The binder covers a helical stretch of a YCII-related domain-containing protein from Corynebacterium, along with the loop that follows it. This surface mixes small residues, mostly alanines, with a few charged side chains. The binder is a nanobody of 122 residues, and it meets the target with its three variable loops (CDR1, CDR2 and CDR3) and part of its framework.

Target sequence: MKYFAVHYQYADESPEIVALRPVHREWLAALGAADQLVGSGPYTDGQGGALIIIRLPETATVSDAEELMDEDPFSREKALEGRSIREWNPVLNVFRSPDEDLN

Starting nanobody: QVQLVESGGGSVQAGGSLRLSCAASGSTISNISVGWYRQAPGKQRELVAAISALGFIIYADFVKGRFTISRDNAKNTVYLQMNSLKPEDTAVYYCKAVDYDDDDFYNAKEYWGQGTQVTVSS

A model of the two together, with the target as the first chain:
């Protein structure tokens, strides 16, 4: 599996983000059912934004991750002030994976 | 407490079609995400398709428009329509339900079906 860190930029009190959050979470639930979502949550430091960690097949590129995240309701409705995606290596990982559930 | 039962598997020749069903009992799936997975002998289980409660859909790349996932909440069932089947589609197909309580993905509950065999001969 190849992992990507997705950083969303939006104002802490953005009305568009608040209105879209339920449908955004439903979209994240589809990624979860596909084992593509590792974790997601807003930053809590008052500056807004969120971190989303995803996983894709080993052959995936940052471009594949960009295409996936373009389908997020936040992206489709242009509610984000910015987004950056970087390949990430979980060298020390305490999150559960599908393979760990087989033990 | 969701129990899942897959059905609709069987043997078919290449180019044929099958429709798999994932019927839930014990709780409604109307607010739950469902995924189809497959596992061939000696291989790891892999995603085929997933659908959220509101109908957001993800397909694996190998599907390439050949399969369609859908849900019928009145029947508490998720379907996988498989067309243009190939011998490499031979596997046990599993459905998985994922219940995300209060947006807490860390504590999501997963339920697996027992699987249904699909065999595609040339």
């Amino acid at each position: 599996m190849k992992y990507f860190a997705v950083h969303y930029q939006y104002a802490d009190e953005s009305p568009e983000i608040v209105a879209l959050r339920p449908v955004h979470r439903e979209w994240l639930a589809a990624l979860g059912a596909a084992d593509q979502l590792v974790g997601s949550g807003p930053y809590t430091d008052g500056q807004g934004g969120a971190l989303i960690i995803i996983r894709l097949p080993e052959t995936a590129t940052v471009s594949d991750a960009e295409e996936l995240m373009d389908e997020d309701p936040f992206s489709r409705e242009k509610a984000l002030e910015g987004r950056s995606i970087r390949e990430w290596n979980p060298v020390l990982n305490v999150f559960r994976s599908p393979d760990e559930d087989l033990n | 407490q969701v129990q899942l039962v897959e059905s609709g598997g069987g043997s078919v020749q290449a180019g044929g079609s099958l429709r798999l069903s994932c019927a839930a009992s014990g709780s409604t799936i109307s607010n739950i995400s469902v995924g189809w997975y497959r596992q061939a002998p000696g291989k790891q289980r892999e995603l085929v398709a997933a659908i959220s409660a509101l109908g957001f859909i993800i397909y694996a790349d190998f599907v390439k428009g050949r399969f369609t996932i859908s849900r019928d909440n009145a029947k508490n069932t998720v379907y996988l329509q498989m067309n243009s089947l190939k011998p490499e589609d031979t596997a046990v197909y599993y459905c998985k339900a994922v219940d995300y309580d209060d947006d807490d993905f860390y504590n999501a509950k997963e339920y697996w079906g027992q699987g249904t065999q699909v065999t595609v001969s040339s």

Residues are numbered sequentially along each chain, not by an antibody scheme. The structures and binding effects here may be plausible, but all are computed and none is measured. Each mutant is built on, and compared with, the best design so far, called the baseline.

## G35A in CDR1

The binder with G35A is predicted to outbind the baseline. Its glycine only grazes the target's A33, whereas the new alanine rests against it, and the binder's K96 gains a hydrogen bond to that residue's backbone. The added methyl group probably fills a small gap. G35A is carried forward.

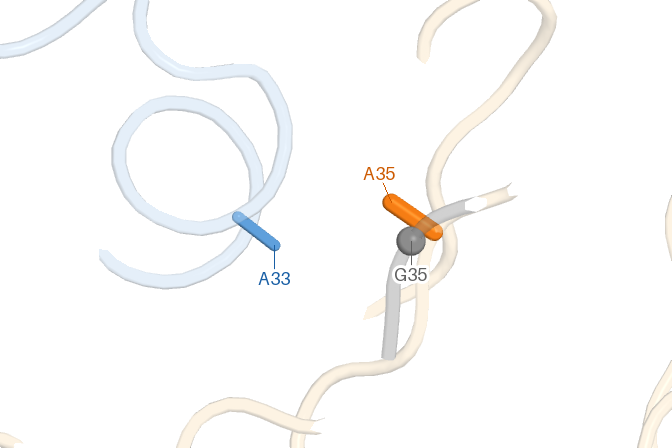
G35A beside the target's A33, with the old side chain in gray, the new one in orange and target residues in blue. Here and below, any dashes link polar atoms that lie close in one sampled model; some don't hold up in repeat predictions, and the text doesn't count them.

## F56T in CDR2

The F56T form of the binder is expected to grip the target far less tightly. The phenylalanine lies against the target's V23, E26, W27 and P73, while the threonine mutant has no reliable modelled pose. A short, polar side chain probably cannot cover that largely nonpolar patch. F56 stays.

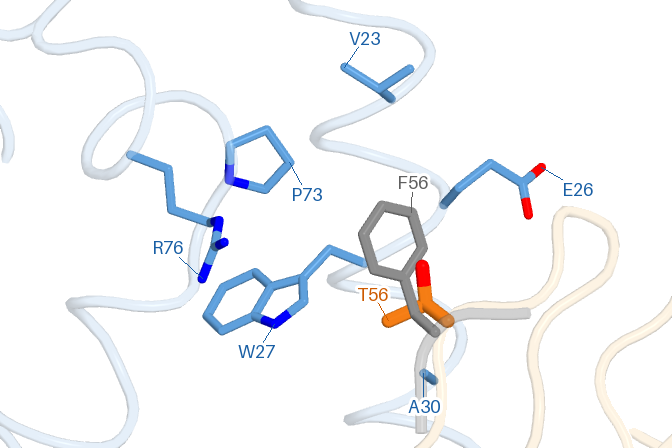
F56T with the target's V23, E26, W27, A30, P73 and R76.

## A50Y+D103Y in CDR2 and CDR3

A50Y+D103Y hurts predicted binding badly. In the baseline, the binder's A50 sits against the target's A33 and A34, and its D103 forms a salt bridge with the target's R25. The mutant cannot be placed with confidence. Crowding at position 50 or the lost charge pair could be responsible, and the two cannot be separated. Neither substitution is kept.

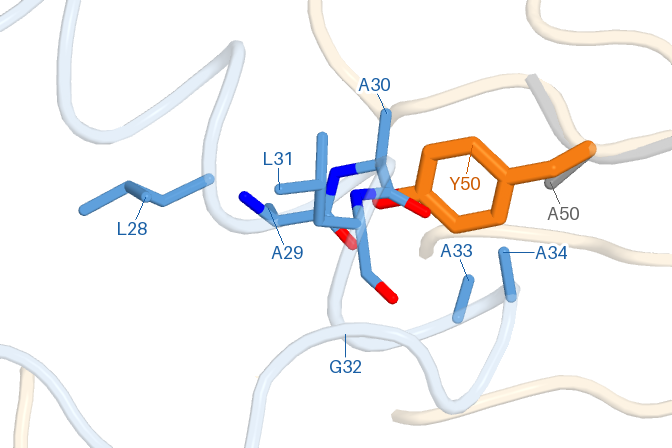
A50Y, with the mutant laid onto the earlier design's pose, beside target residues L28 through A34.

## K96N in CDR3

If the binder takes on K96N, its engagement with the target is predicted to be severely impaired. The lysine touches the target's A33, hydrogen bonds to its backbone and pairs with the negative charge of the target's D35. With asparagine, no dependable pose emerges, perhaps because it has neither the reach nor the charge. K96 remains.

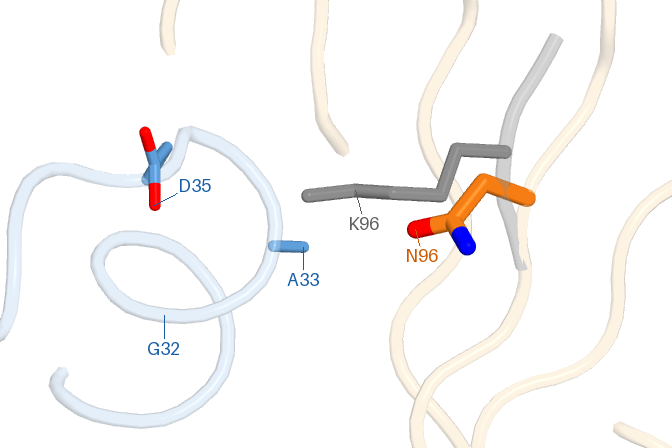
K96N with the target's G32, A33 and D35.

## Y106F in CDR3

If Y106F were made, predicted binding would be essentially untouched. The tyrosine just brushes the target's R96, and the phenylalanine leans on the target's F95 instead. The binder's Y100 also gains a hydrogen bond to the backbone of the target's G32. These changes bring no clear advantage, so the baseline stands.

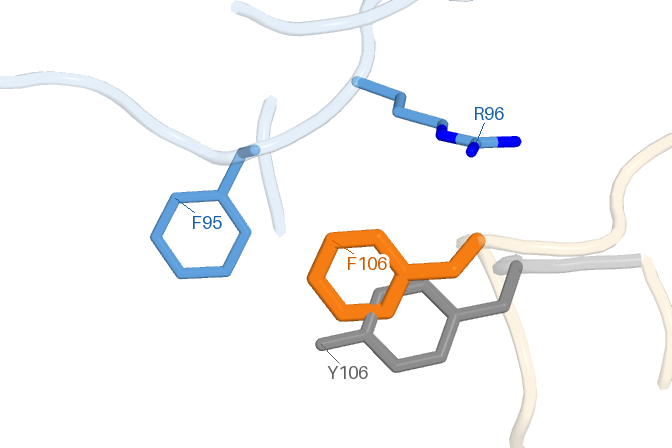
Y106F with the target's F95 and R96.

## L54W in CDR2

If the binder is given L54W, it is expected to bind the target better. The leucine contacts only the target's E26. Tryptophan keeps that contact and the backbone hydrogen bond to E26, and extends over the target's P22 and V23.

The broad ring probably helps by burying more nonpolar surface. The bond from the binder's Y100 to the target's G32 appears here too, but it came with no gain in the previous mutant. L54W joins the baseline.

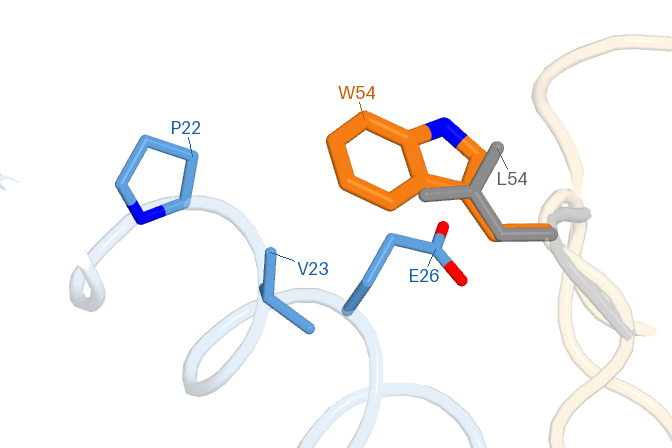
L54W with the target's P22, V23 and E26.

## A53I+I58Y in CDR2

The binder with A53I+I58Y is predicted to underperform the baseline by a wide margin. The binder's A53 makes only glancing contact with the target's E26, while its I58 nestles against the target's A30, L31 and A34. No trustworthy pose is found for the mutant. Both substitutions add bulk near the helix, and either might disturb the fit. Both are dropped.

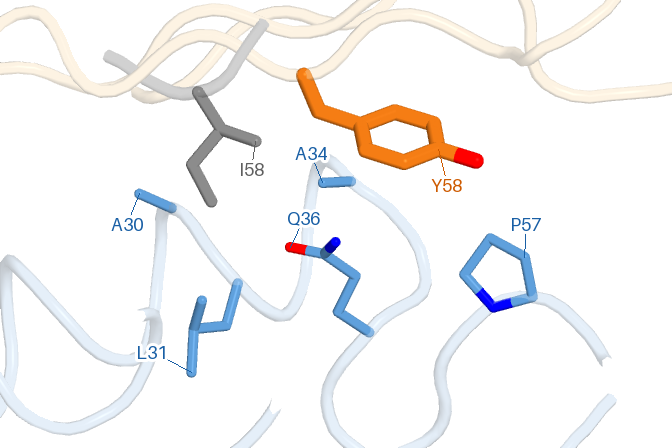
I58Y with the target's A30, L31, A34, Q36 and P57.

## S33A+F105W in CDR1 and CDR3

The S33A+F105W form is modelled as gripping the target more tightly. At binder position 33, a hydrogen bond to the backbone of the target's A29 gives way to nonpolar contact with the same residue. At position 105, the phenylalanine hardly reaches the target's L37 and S40, whereas tryptophan spreads across R25, L28, A29 and L37.

The larger ring is a tempting explanation, but neither substitution is tested alone, so the credit belongs to the pair. Both are carried forward.

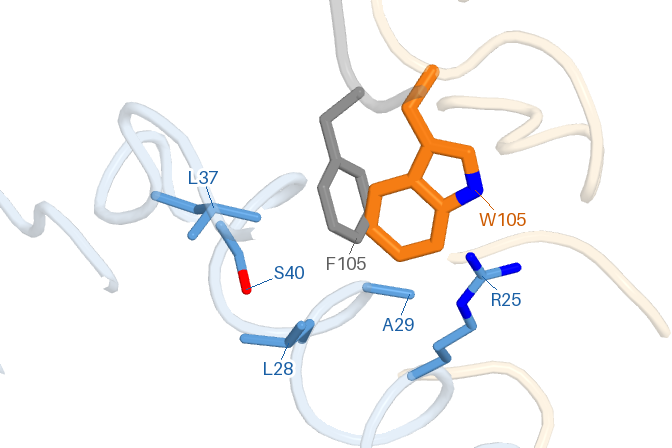
F105W with the target's R25, L28, A29, L37 and S40.

## S52R in CDR2

S52R sharply hurts computed binding. The serine hydrogen bonds to the target's E26 and fits against both E26 and A30, while the arginine mutant has no convincing pose. A positive charge might seem a natural partner for glutamate, but arginine probably cannot reproduce serine's compact, short-range interaction. S52 stays.

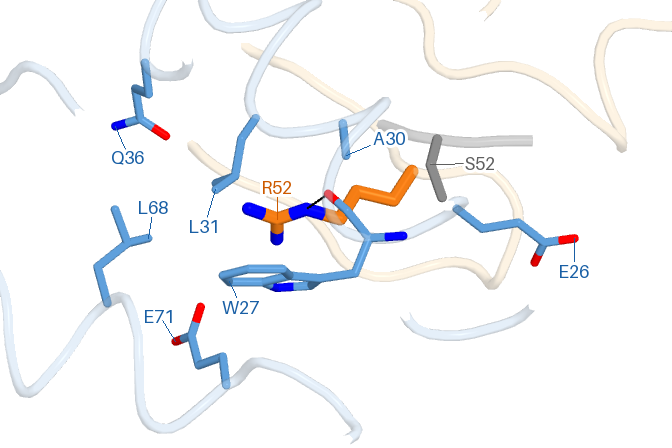
S52R with the target's E26, W27, A30, L31, Q36, L68 and E71.

## Y100F in CDR3

If the binder takes on Y100F, its engagement with the target will likely be preserved, according to the prediction. Both rings lie on the target's A29 and G32, but phenylalanine loses the hydrogen bond to the G32 backbone. That bond therefore seems to contribute little. With nothing gained, the baseline keeps Y100.

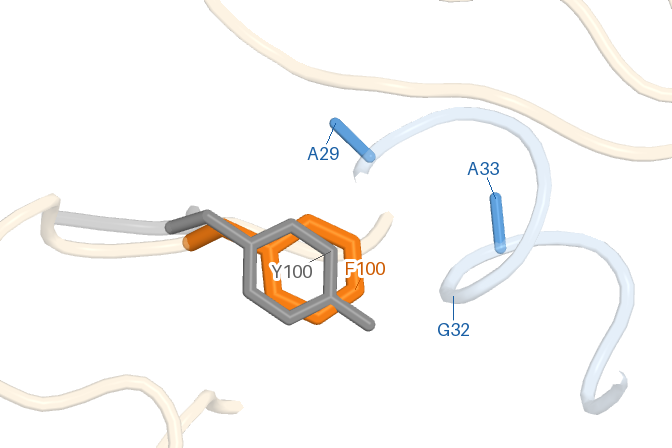
Y100F with the target's A29, G32 and A33.

## Y106A in CDR3

If Y106A were made, binding would be expected to stay about the same. In the current baseline the tyrosine rests on the target's R96, and alanine makes no lasting contact at all. Together with Y106F, this suggests that the position adds little to the interface. The baseline is unchanged.

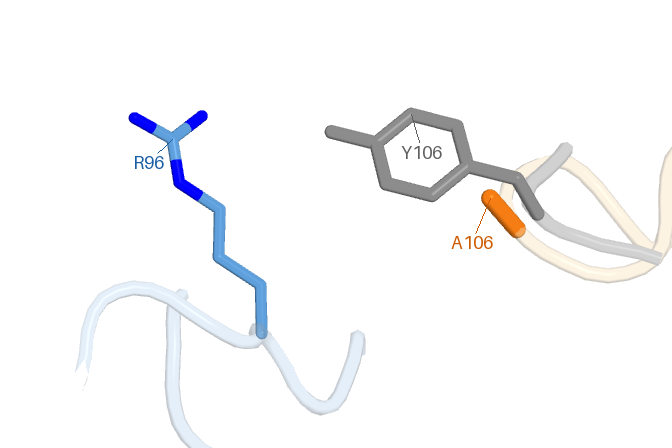
Y106A with the target's R96.

## A33G in CDR1

If the binder is given A33G, it is predicted to bind the target far worse. The binder's alanine touches the target's A29, and the glycine mutant cannot be positioned reliably. Both serine and alanine have a side-chain carbon here, so removing it may leave a gap or make the loop too flexible. The alanine is retained.

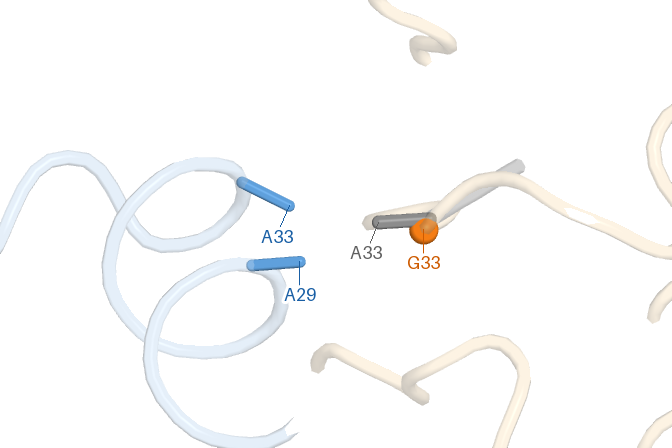
The binder's A33G, with the mutant laid onto the earlier design's pose, beside the target's A29 and A33.

## I58L+Y100L in CDR2 and CDR3

The binder with I58L+Y100L is expected to underperform the baseline. Leucine at position 58 holds on to the target's A30 and L31 but loses A34. Leucine at position 100 still touches the target's A29 and G32, without the hydrogen bond.

Elsewhere, the binder's A50 loses contact with the target's A33, and its W105 with the target's A29. The fit seems to loosen, though this mutant alone cannot show which substitution is responsible. Neither is kept.

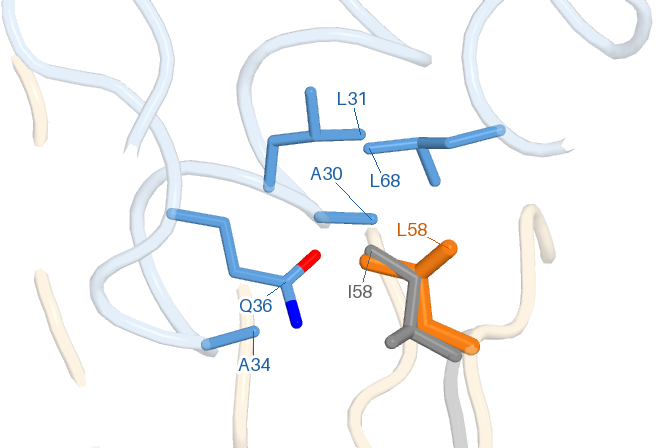
I58L with the target's A30, L31, A34, Q36 and L68.

## S52A in CDR2

The S52A form is predicted to grip the target much less tightly. Alanine loses serine's hydrogen bond to the target's E26 and makes only faint contact with E26 and A30. The binder's W54 also loses its backbone bond to E26, its A50 leaves the target's A33, and its F56 trades the target's V23 for A30 and E71.

With both a larger and a smaller replacement faring poorly, serine's hydroxyl appears to hold CDR2 in place on the helix. S52 is kept.

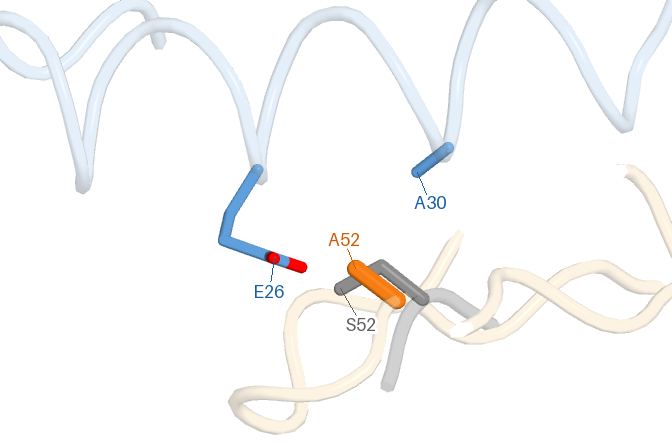
S52A with the target's E26 and A30.

## I58V in CDR2

I58V neither helps nor hurts predicted binding to any clear degree. Valine keeps isoleucine's contacts with the target's A30 and A34 but no longer reaches L31, and the binder's D61 comes near the like-charged D64 of the target. A smaller branched side chain seems sufficient here, but offers no gain, so I58 stays.

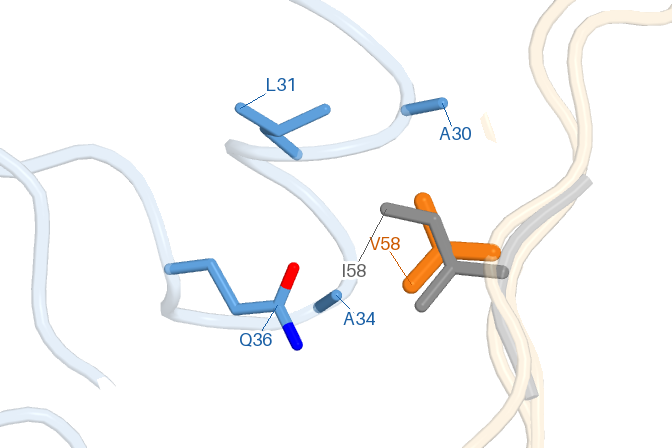
I58V with the target's A30, L31, A34 and Q36.

## Y100L in CDR3

If the binder takes on Y100L alone, its engagement with the target is expected to be impaired. Leucine still contacts the target's A29 and G32 but loses the hydrogen bond to G32. Phenylalanine lost that bond at no apparent cost, so the missing aromatic ring is the likelier cause: a flat face suits the exposed backbone of a glycine.

This substitution could also account for the decline with I58L+Y100L, leaving the effect of I58L unknown. Y100 remains.

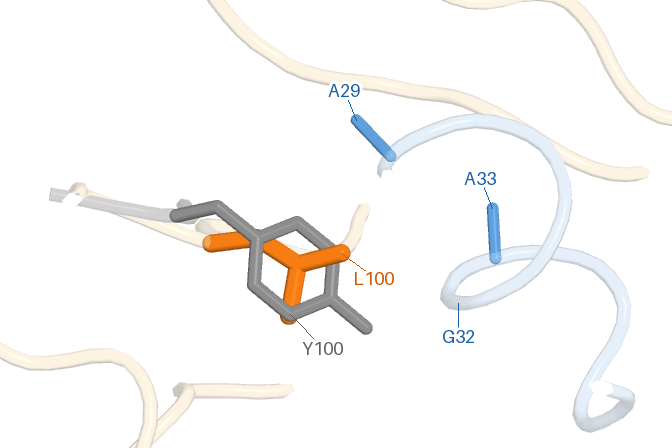
Y100L with the target's A29, G32 and A33.

## What this target wants

The best design carries S33A+G35A+L54W+F105W. It has a confidently modelled interface and is predicted to bind far better than the starting nanobody.

Final nanobody: QVQLVESGGGSVQAGGSLRLSCAASGSTISNIAVAWYRQAPGKQRELVAAISAWGFIIYADFVKGRFTISRDNAKNTVYLQMNSLKPEDTAVYYCKAVDYDDDDWYNAKEYWGQGTQVTVSS

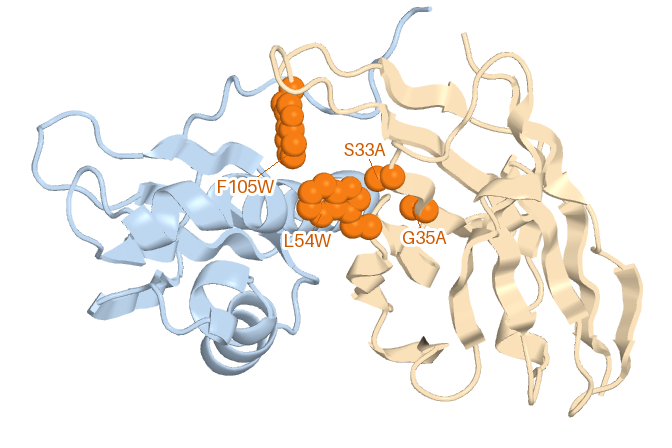
The whole final complex, with the target in pale blue, the binder in pale orange and side chains that differ from the start as orange spheres.

The predictions favor small side chains against the alanine-rich part of the helix and aromatic rings around it. Alanine is preferred to glycine at binder positions 33 and 35, facing the target's A29 and A33. Position 58 takes isoleucine or valine. The binder's W54 and F56 cover the end of the helix near the target's V23, and position 100 needs a ring, tyrosine or phenylalanine, over the target's G32. The binder's W105 lies across the target's R25, L28, A29 and L37, though its predicted benefit is seen only together with S33A.

Two polar residues of the binder are worth preserving: S52, which hydrogen bonds to the target's E26, and K96, which bonds to the backbone of the target's A33. The lysine's earlier salt bridge is not evident in the final model, so its reach may matter as much as its charge. Binder position 106 appears tolerant.

The predictions argue against replacing S52, shortening K96 or giving up the rings at positions 56 and 100. They also suggest caution with extra bulk at positions 50, 53 and 58, although those enlargements were tested only in double mutants.